# Reading a Minibinder Against LolA, One Swap at a Time

The target is LolA from Comamonadaceae, an outer membrane lipoprotein carrier protein that ferries lipoproteins across the periplasm.

Target sequence: MQWRDVCRTLLLLLAFSASSAWAFELPDLMGLLAKQKSGEARFTEQRFVRGLEGPLNASGTLSFTAPDKLSRRTLTPRPESMVVDGNNMVLSRGERTRTMTLDSVPELQGLVEAMRGTLSGDTAALTRYFKSVVGGSVDGWTLDLQPLDNRLAAQVRSVRMSGRGSEVLGLEMEFVGGDRSVMTIVPTRPAP

The binder is a 63-residue minibinder of three helices joined by loops.

Starting design: SSSESKVLAAIAAYPLFRKLEEVDFDSDDDESIIRAIRSFLRFMLAITSNPKVRKRILEILNS

Predicted complex (target, then binder):
């Protein structure tokens, strides 16, 4: 091995080591997620309920459009949806529909205001409310969250998100009381 | 950052979706829908520091 080959090998090893020595951390992950501008996705979900043998399975679609549009449409086992469009919340189950408007429902006004305030990005730092642990790399990451706030911890035991690049591909939530949801997410439209 | 807020919003939205899927559509009971939204607002109160948003949520929950 010539001296130049040794030097090139050492430089490549140093570059590889430096890349792996910098742990993928929360600011890196938040930077990746900022690239996701809006989204539509298909989902599958397994819900493990205490006292039931085997999971409850569901599938459908999710969508989000900032600042004030959010939807979940369950397609299986039965058609159900919830759509918030900034002025209305529309619930559907089968062929039946229920609509609530901001004018008549203070709680819905609060939901929309909270959603807008949170989505505008000046309401929270994640680490104030959750102990966070980031794992993996750009090519496959995890975010593990445990509540720091006692009122939050009384409802949620843990959250795990997973993904690749700017795409969230998994969401797992464990609840106090033994319920657990494991959701797989498949984005269906590139971010604009 | 806006990304941190999006993560928090996603975490809060899932319990809301869950509760709304349990609503009895055969009744004319708006109370279960309103209770689900109030649970969401209590959750949001635990994860937001924006004073305008907090004040509005507290006004609604205390009414």
């Amino acid at each position: 091995m010539q001296w130049r080959d040794v030097c090139r090998t050492l430089l490549l090893l140093l570059a590889f080591s430096a890349s792996s020595a910098w742990a993928f951390e929360l600011p890196d992950l938040m930077g990746l997620l900022a690239k996701q501008k809006s989204g539509e996705a298909r989902f599958t979900e397994q819900r493990f309920v205490r006292g039931l043998e085997g999971p409850l399975n569901a599938s459908g679609t999710l969508s989000f459009t900032a600042p004030d549009k959010l939807s979940r449409r369950t397609l299986t086992p039965r058609p159900e949806s919830m759509v918030v469009d900034g002025n209305n919340m529309v619930l559907s189950r089968g062929e039946r529909t229920r609509t609530m408007t901001l004018d008549s429902v203070p709680e819905l006004q609060g939901l929309v205001e909270a959603m807008r305030g949170t989505l505008s990005g000046d309401t929270a730092a994640l680490t104030r409310y959750f102990k966070s642990v980031v794992g993996g790399s750009v090519d496959g990451w995890t975010l593990d969250l445990q509540p720091l706030d006692n009122r939050l911890a009384a409802q949620v035991r843990s959250v795990r998100m997973s993904g690749r690049g700017s795409e969230v591909l998994g969401l797992e939530m464990e609840f106090v009381g033994g319920d657990r949801s494991v959701m797989t997410i498949v984005p269906t439209r590139p971010a604009p | 950052s806006s990304s941190e807020s999006k993560v928090l919003a996603a975490i809060a939205a899932y319990p809301l979706f869950r509760k709304l899927e349990e609503v009895d559509f055969d009744s004319d009971d708006d109370e279960s829908i309103i209770r689900a939204i109030r649970s969401f607002l209590r959750f949001m109160l635990a994860i937001t520091s924006n004073p305008k948003v907090r004040k509005r949520i507290l006004e609604i929950l205390n009414s």

How does it sit? Helix 1 lays an oily face, including Val7, Leu8, Ile11 and Phe17, over nonpolar target residues such as Leu126, Phe130, Val159 and Met82. The loop after it runs beside the target's arginine-rich strand, Arg93 to Arg98, and its acids Asp26 and Asp30 form salt bridges there. Helix 2 covers the target's helical stretch from Glu107 to Ala114, and helix 3 adds a few contacts at the edge, such as Arg56 with the target's Glu113.

The structures and the binding outcomes here are all computed, and only experiments could confirm them. Each variant below is compared with the template, meaning the best design so far.

## S3G, at the start of helix 1

What happens when Ser3 gives up its side chain and becomes glycine?

Result: S3G is expected to be a stronger binder, by a plain margin, and becomes the new template. Ser3 hydrogen-bonds through its side chain to the backbone of the target's Met30 and Ala34, and packs against Met30 and Leu33. Gly3 only grazes that patch. Nearby, however, the binder's Lys6 gains hydrogen bonds to the backbone of Leu33 and Ala34, and Val7 reaches Met30. A likely reading is that the smaller residue leaves its neighbors more room.

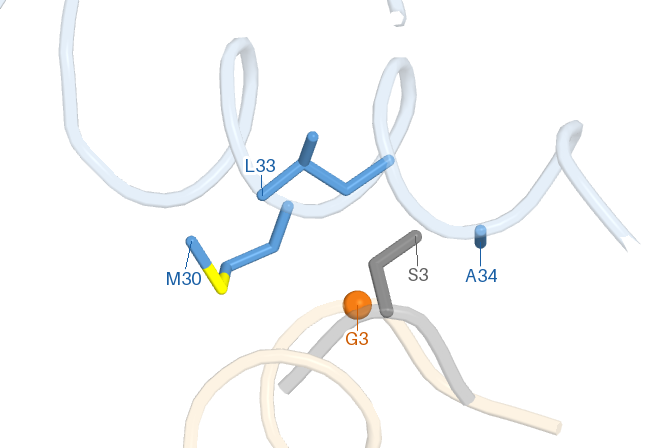
Close-up of S3G, with the old side chain gray, the new one orange and the target's Met30, Leu33 and Ala34 blue. Throughout, dashed lines are the polar contacts of just the one model drawn; only those that persist from model to model count as bonds in the text.

## E4R, one residue further on

Glu4 is acidic. Does a long, basic arginine serve better here?

Result: E4R is disfavored by the calculation, so the template keeps Glu4. Glu4 packs against the target's Met30 and Leu126. Arg4 keeps both contacts and adds Thr123, including a hydrogen bond to its backbone. Elsewhere, the binder's Leu20 loses Met89 and Ser49 loses a backbone hydrogen bond to Tyr129. The local contacts look richer, so they do not explain the decline.

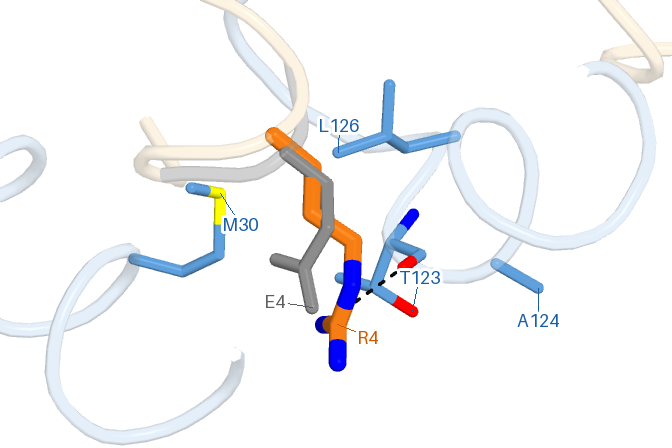
Close-up of E4R with the target's Met30, Thr123, Ala124 and Leu126.

## G3E, back at position 3

The template now has glycine here. What does a larger, charged side chain do?

Result: predicted affinity decreases, and Gly3 stays. Glu3 packs against the target's Met30 and Ala34, which Gly3 barely meets. In exchange, the binder's Lys6 loses its hydrogen bonds to the backbone of Leu33 and Ala34, and Val7 loses Leu143. Added bulk may again be crowding the neighbors.

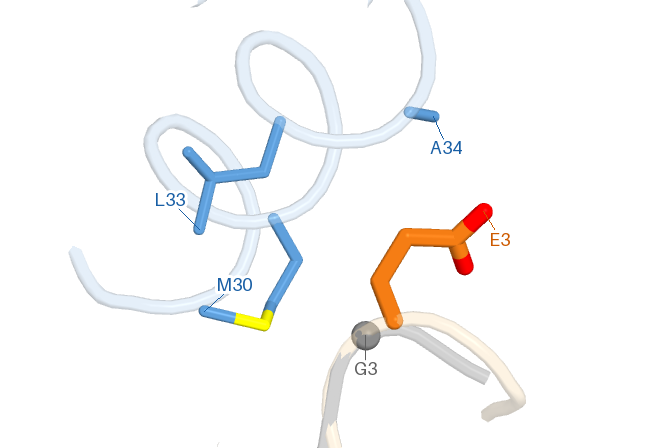
Close-up of G3E with the target's Met30, Leu33 and Ala34.

## L8P, within helix 1

Proline is nonpolar, like leucine. Can it stand in for Leu8?

Result: L8P is predicted to be severely damaging, and the template is unchanged. Leu8 packs against the target's Leu126 and Phe130, while Pro8 makes no lasting contact. The harm spreads: Glu4 loses Met30 and Leu126, and Ser5 loses its hydrogen bond to the backbone of Thr118. Proline lacks the backbone hydrogen that a helix normally uses, so a disturbed helix is the probable cause.

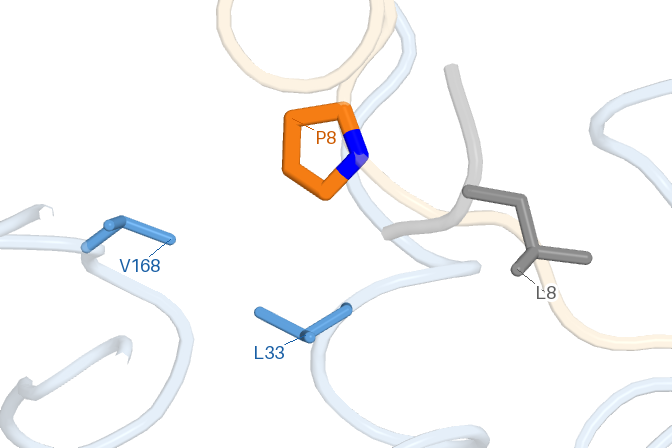
Close-up of L8P, the old binder laid onto the new pose, with the target's Leu33 and Val168.

## D29Q, in the loop after helix 1

Glutamine is polar but uncharged. Is that enough at Asp29?

Result: D29Q is expected to be a weaker binder, and Asp29 remains. The backbone of Asp29 hydrogen-bonds to the target's Arg98, whereas Gln29 scarcely meets that residue. Asp24 also loses its backbone hydrogen bond to Arg98, and Phe43 loses Val156. Removing a negative charge beside a basic strand may contribute.

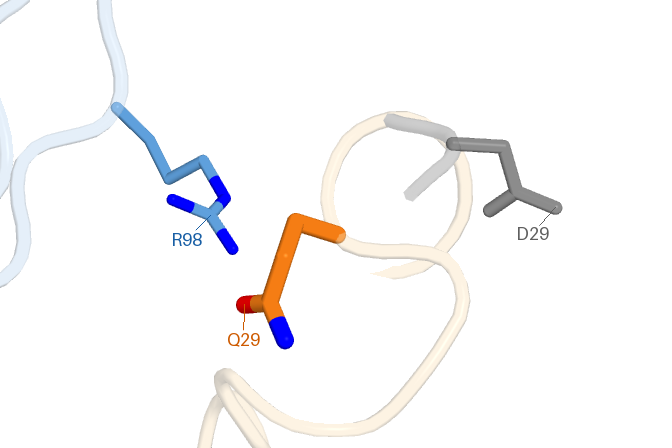
Close-up of D29Q, the old binder laid onto the new pose, with the target's Arg98.

## I37P, within helix 2

Here is proline again, this time in the second helix. How does the design take it?

Result: I37P is expected to hurt badly, so Ile37 stays in the template. Ile37 packs against the target's Met89, Glu107 and Leu111. The variant's predicted placement is too uncertain for its contacts to be compared. As with any proline inside a helix, lost backbone hydrogen bonding is a reasonable suspect.

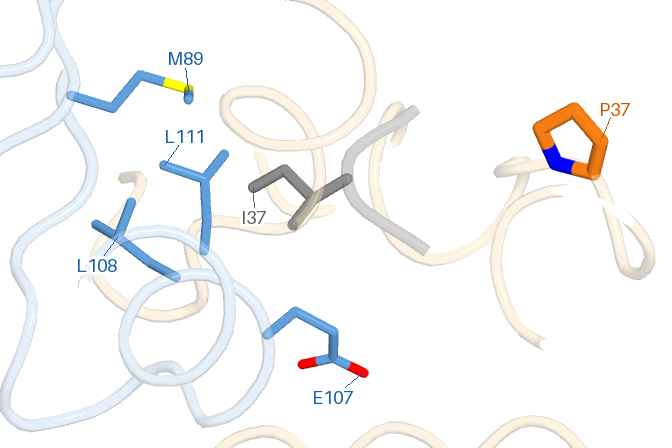
Close-up of I37P, the variant laid onto the earlier design's pose, with the target's Met89, Glu107, Leu108 and Leu111.

## S27I, in the arginine-facing loop

Would a greasy, branched side chain find a home at Ser27?

Result: the calculation strongly disfavors S27I, and the template holds. The backbone of Ser27 hydrogen-bonds to the target's Arg98, but Ile27 keeps no steady contact. Asp24 loses its own backbone hydrogen bond to Arg98, and Leu20 loses Met89, while Leu41 gains Glu107. The bulky nonpolar side chain probably suits this polar stretch poorly.

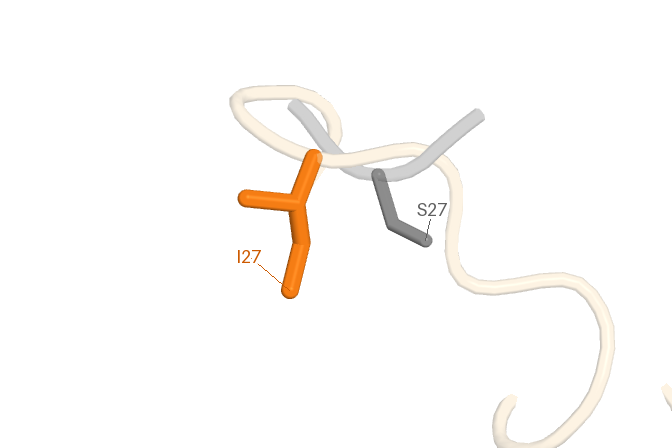
Close-up of S27I, where no target residue is close enough to be drawn.

## P15M, on helix 1

Pro15 makes no steady target contact in the template. What does a long, flexible methionine do there?

Result: P15M is predicted to be advantageous, by a plain margin, and becomes the new template. Met15 packs against the target's Val156, Met173 and Phe175. Arg18 also gains Phe175, Tyr14 gains Leu171, and Ser5 hydrogen-bonds to the backbone of Gly121. Some contacts go, among them Tyr14 with Ser181 and Phe43 with Val156. The likeliest benefit is a nonpolar side chain meeting a nonpolar patch.

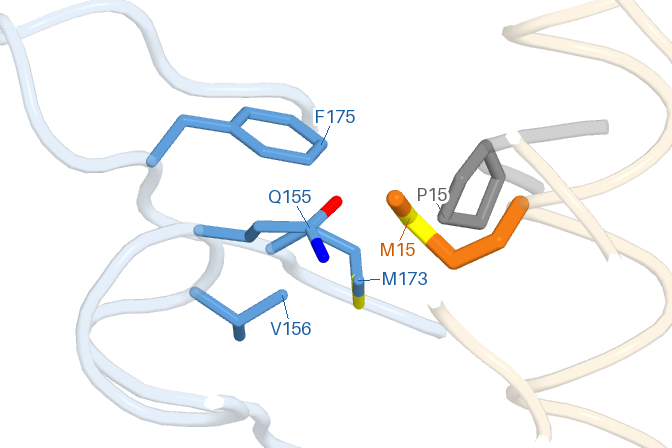
Close-up of P15M with the target's Gln155, Val156, Met173 and Phe175.

## I11D, on the oily face of helix 1

Can this position accept a negative charge?

Result: I11D is predicted to be highly damaging, so Ile11 stays. Ile11 packs against the target's Phe130 and Val159. With Asp11 the complex has no reliable predicted arrangement, which leaves no new contacts to read. An acid placed among oily residues is a plausible culprit.

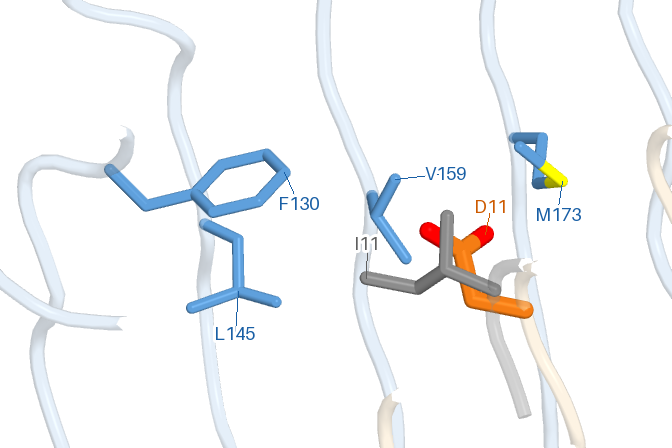
Close-up of I11D with the target's Phe130, Leu145, Val159 and Met173.

## E21S, at the end of helix 1

Glu21 is charged, and serine is small and neutral. How much rides on that acid?

Result: E21S is predicted to be tolerated, with essentially no change, and Glu21 is retained. Glu21 forms a salt bridge with the target's Arg47, packs against Met82 and hydrogen-bonds through its backbone to Arg93. Ser21 keeps only the backbone bond. Meanwhile the binder's Arg18 gains a salt bridge with the target's Asp179, which may offset part of the loss.

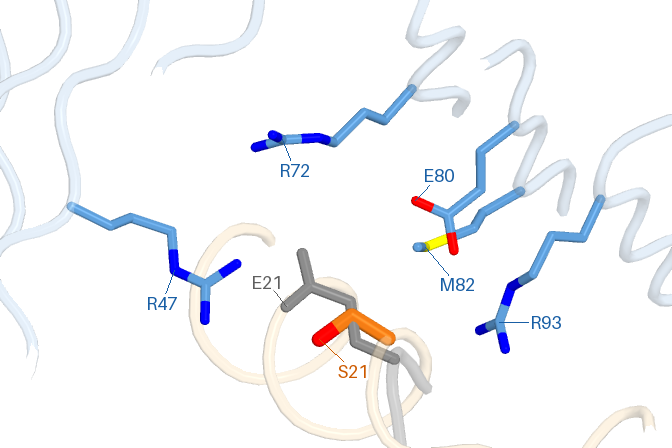
Close-up of E21S with the target's Arg47, Arg72, Glu80, Met82 and Arg93.

## S49N, in the loop after helix 2

Does a slightly larger polar side chain change anything at Ser49?

Result: predicted affinity stays about level, and the template keeps Ser49. Both residues pack against the target's Arg128 and hydrogen-bond through their backbone to Tyr129. Asn49 loses the extra side-chain hydrogen bond to Tyr129. Thr48 gains a backbone hydrogen bond to that same tyrosine, a possible compensation.

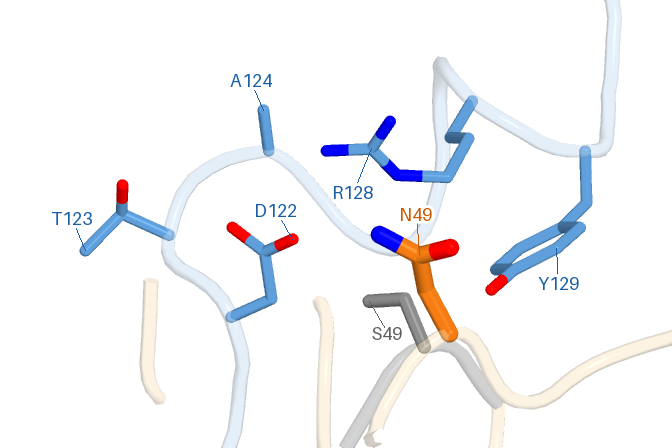
Close-up of S49N with the target's Asp122, Thr123, Ala124, Arg128 and Tyr129.

## K6Q, near the start of helix 1

Lys6 reaches several backbone positions on the target. Can the shorter, neutral glutamine replace it?

Result: K6Q is neither favored nor disfavored, so Lys6 remains. Lys6 hydrogen-bonds to the backbone of the target's Leu33, Ala34 and Gln36. Gln6 keeps only the bond to Gln36. This suggests that the other two bonds add little by themselves, and it weakens any account of position 3 that rests on them alone.

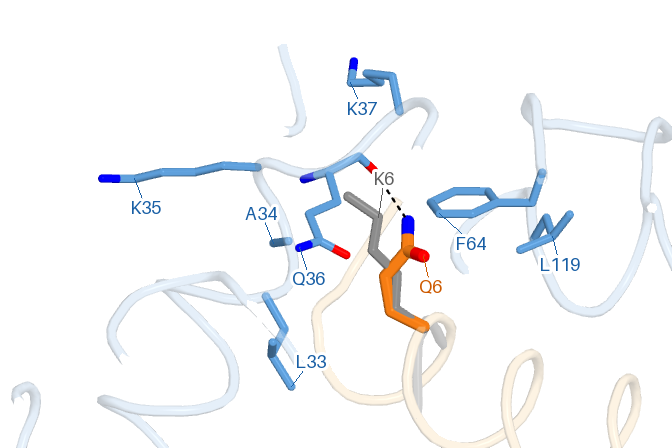
Close-up of K6Q with the target's Leu33, Ala34, Lys35, Gln36, Lys37, Phe64 and Leu119.

## F25L, against the arginine strand

Does Phe25 need its aromatic ring?

Result: F25L is predicted to be tolerated, with no real shift, and Phe25 stays. Phe25 packs along the target's Leu91, Ser92, Arg93, Arg96 and Arg98, with a backbone hydrogen bond to Arg96. Leu25 holds the first three and loses the rest. Glu21 gains a salt bridge with Arg72, and Ile37 gains Leu108. The nonpolar character that both residues share may be what counts.

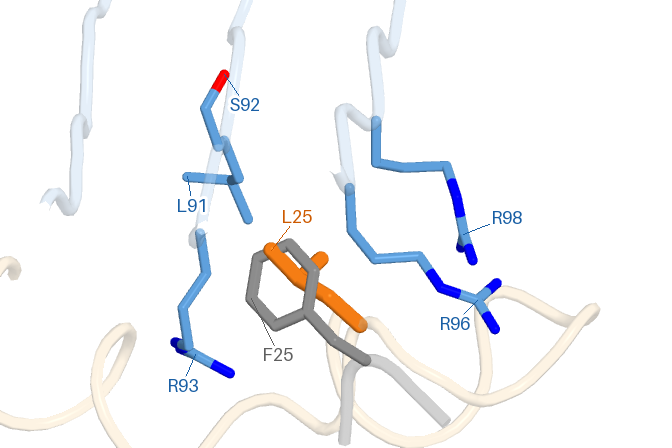
Close-up of F25L with the target's Leu91, Ser92, Arg93, Arg96 and Arg98.

## L8T, position 8 revisited

If proline is replaced by threonine as the swap for Leu8, what then?

Result: L8T comes out about equal to the template, which keeps Leu8. Leu8 packs against the target's Leu126, Tyr129 and Phe130, whereas Thr8 meets only Thr118. The contacts do not explain such an even result. Set beside L8P, it suggests that proline itself, more than the missing leucine, causes the trouble there.

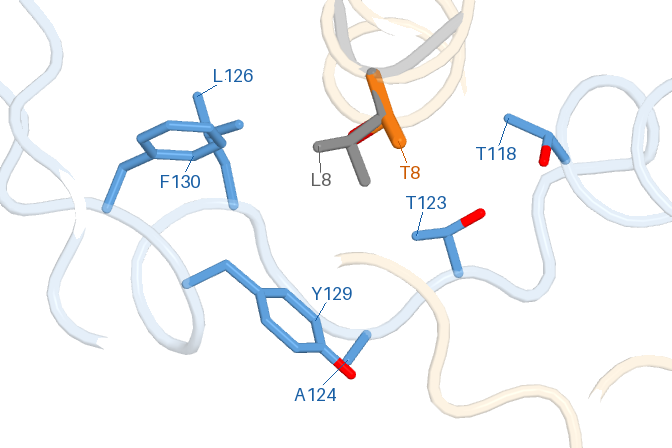
Close-up of L8T with the target's Thr118, Thr123, Ala124, Leu126, Tyr129 and Phe130.

## S5G, on the polar edge of helix 1

What are Ser5's side-chain hydrogen bonds worth?

Result: S5G is predicted to be tolerated, with no meaningful change, and Ser5 is kept. Ser5 hydrogen-bonds to the backbone of the target's Thr118 and Gly121. Gly5 loses both and only brushes Thr118 and Leu119. These bonds appear to contribute little to predicted affinity.

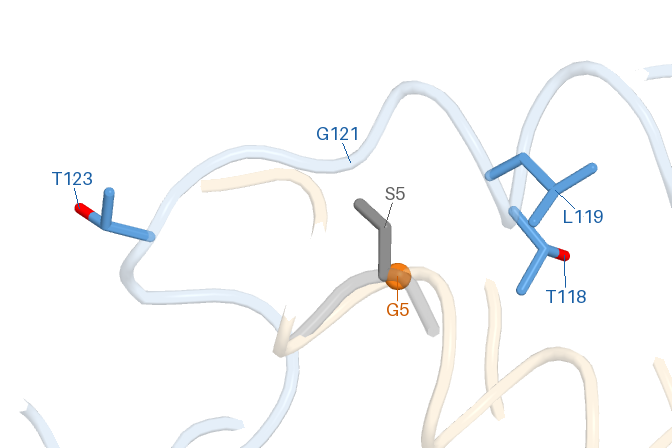
Close-up of S5G with the target's Thr118, Leu119, Gly121 and Thr123.

## A13Y, beside Leu70

Ala13 is small. Does a large aromatic side chain improve its reach?

Result: the calculation sees no clear difference, and Ala13 remains in the template. Ala13 packs against the target's Leu70, and Tyr13 adds Phe64 and Met115. Yet Ser5 loses its bond to Thr118, Lys6 its bond to Ala34, and Leu8 its packing on Tyr129. Gains and losses may simply cancel.

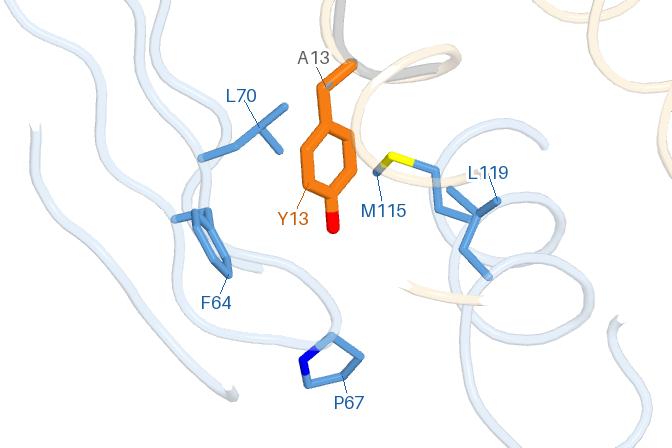
Close-up of A13Y with the target's Phe64, Pro67, Leu70, Met115 and Leu119.

## The overall best design

The best design carries two swaps, S3G and P15M, and is predicted to bind far better than the starting design.

Final sequence: SSGESKVLAAIAAYMLFRKLEEVDFDSDDDESIIRAIRSFLRFMLAITSNPKVRKRILEILNS

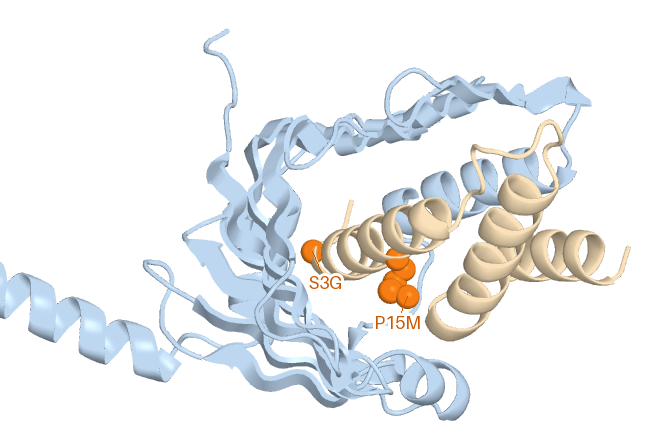
The whole final complex, with the target pale blue, the binder pale orange and the side chains that differ from the start shown as orange spheres.

## What this target wants from a binder

The predictions favor a nonpolar face on helix 1. Ile11 should stay oily, since aspartate there is strongly disfavored, and position 15 rewards a long nonpolar side chain facing Val156, Met173 and Phe175. Position 8 is more forgiving, accepting threonine but not proline. Position 3 favors glycine over both serine and glutamate, though why is less certain.

Beside the arginine strand, the predictions favor keeping Asp29 and the small, polar Ser27. Position 25 accepts either phenylalanine or leucine. On helix 2, Ile37 faces Met89, Glu107 and Leu111, and proline there is to be avoided.

Glutamate is preferred to arginine at position 4. Positions 5, 6, 13, 21 and 49 tolerate the single swaps tried, even where hydrogen bonds or a salt bridge disappear. That is the broader lesson: a longer list of contacts does not guarantee stronger predicted binding.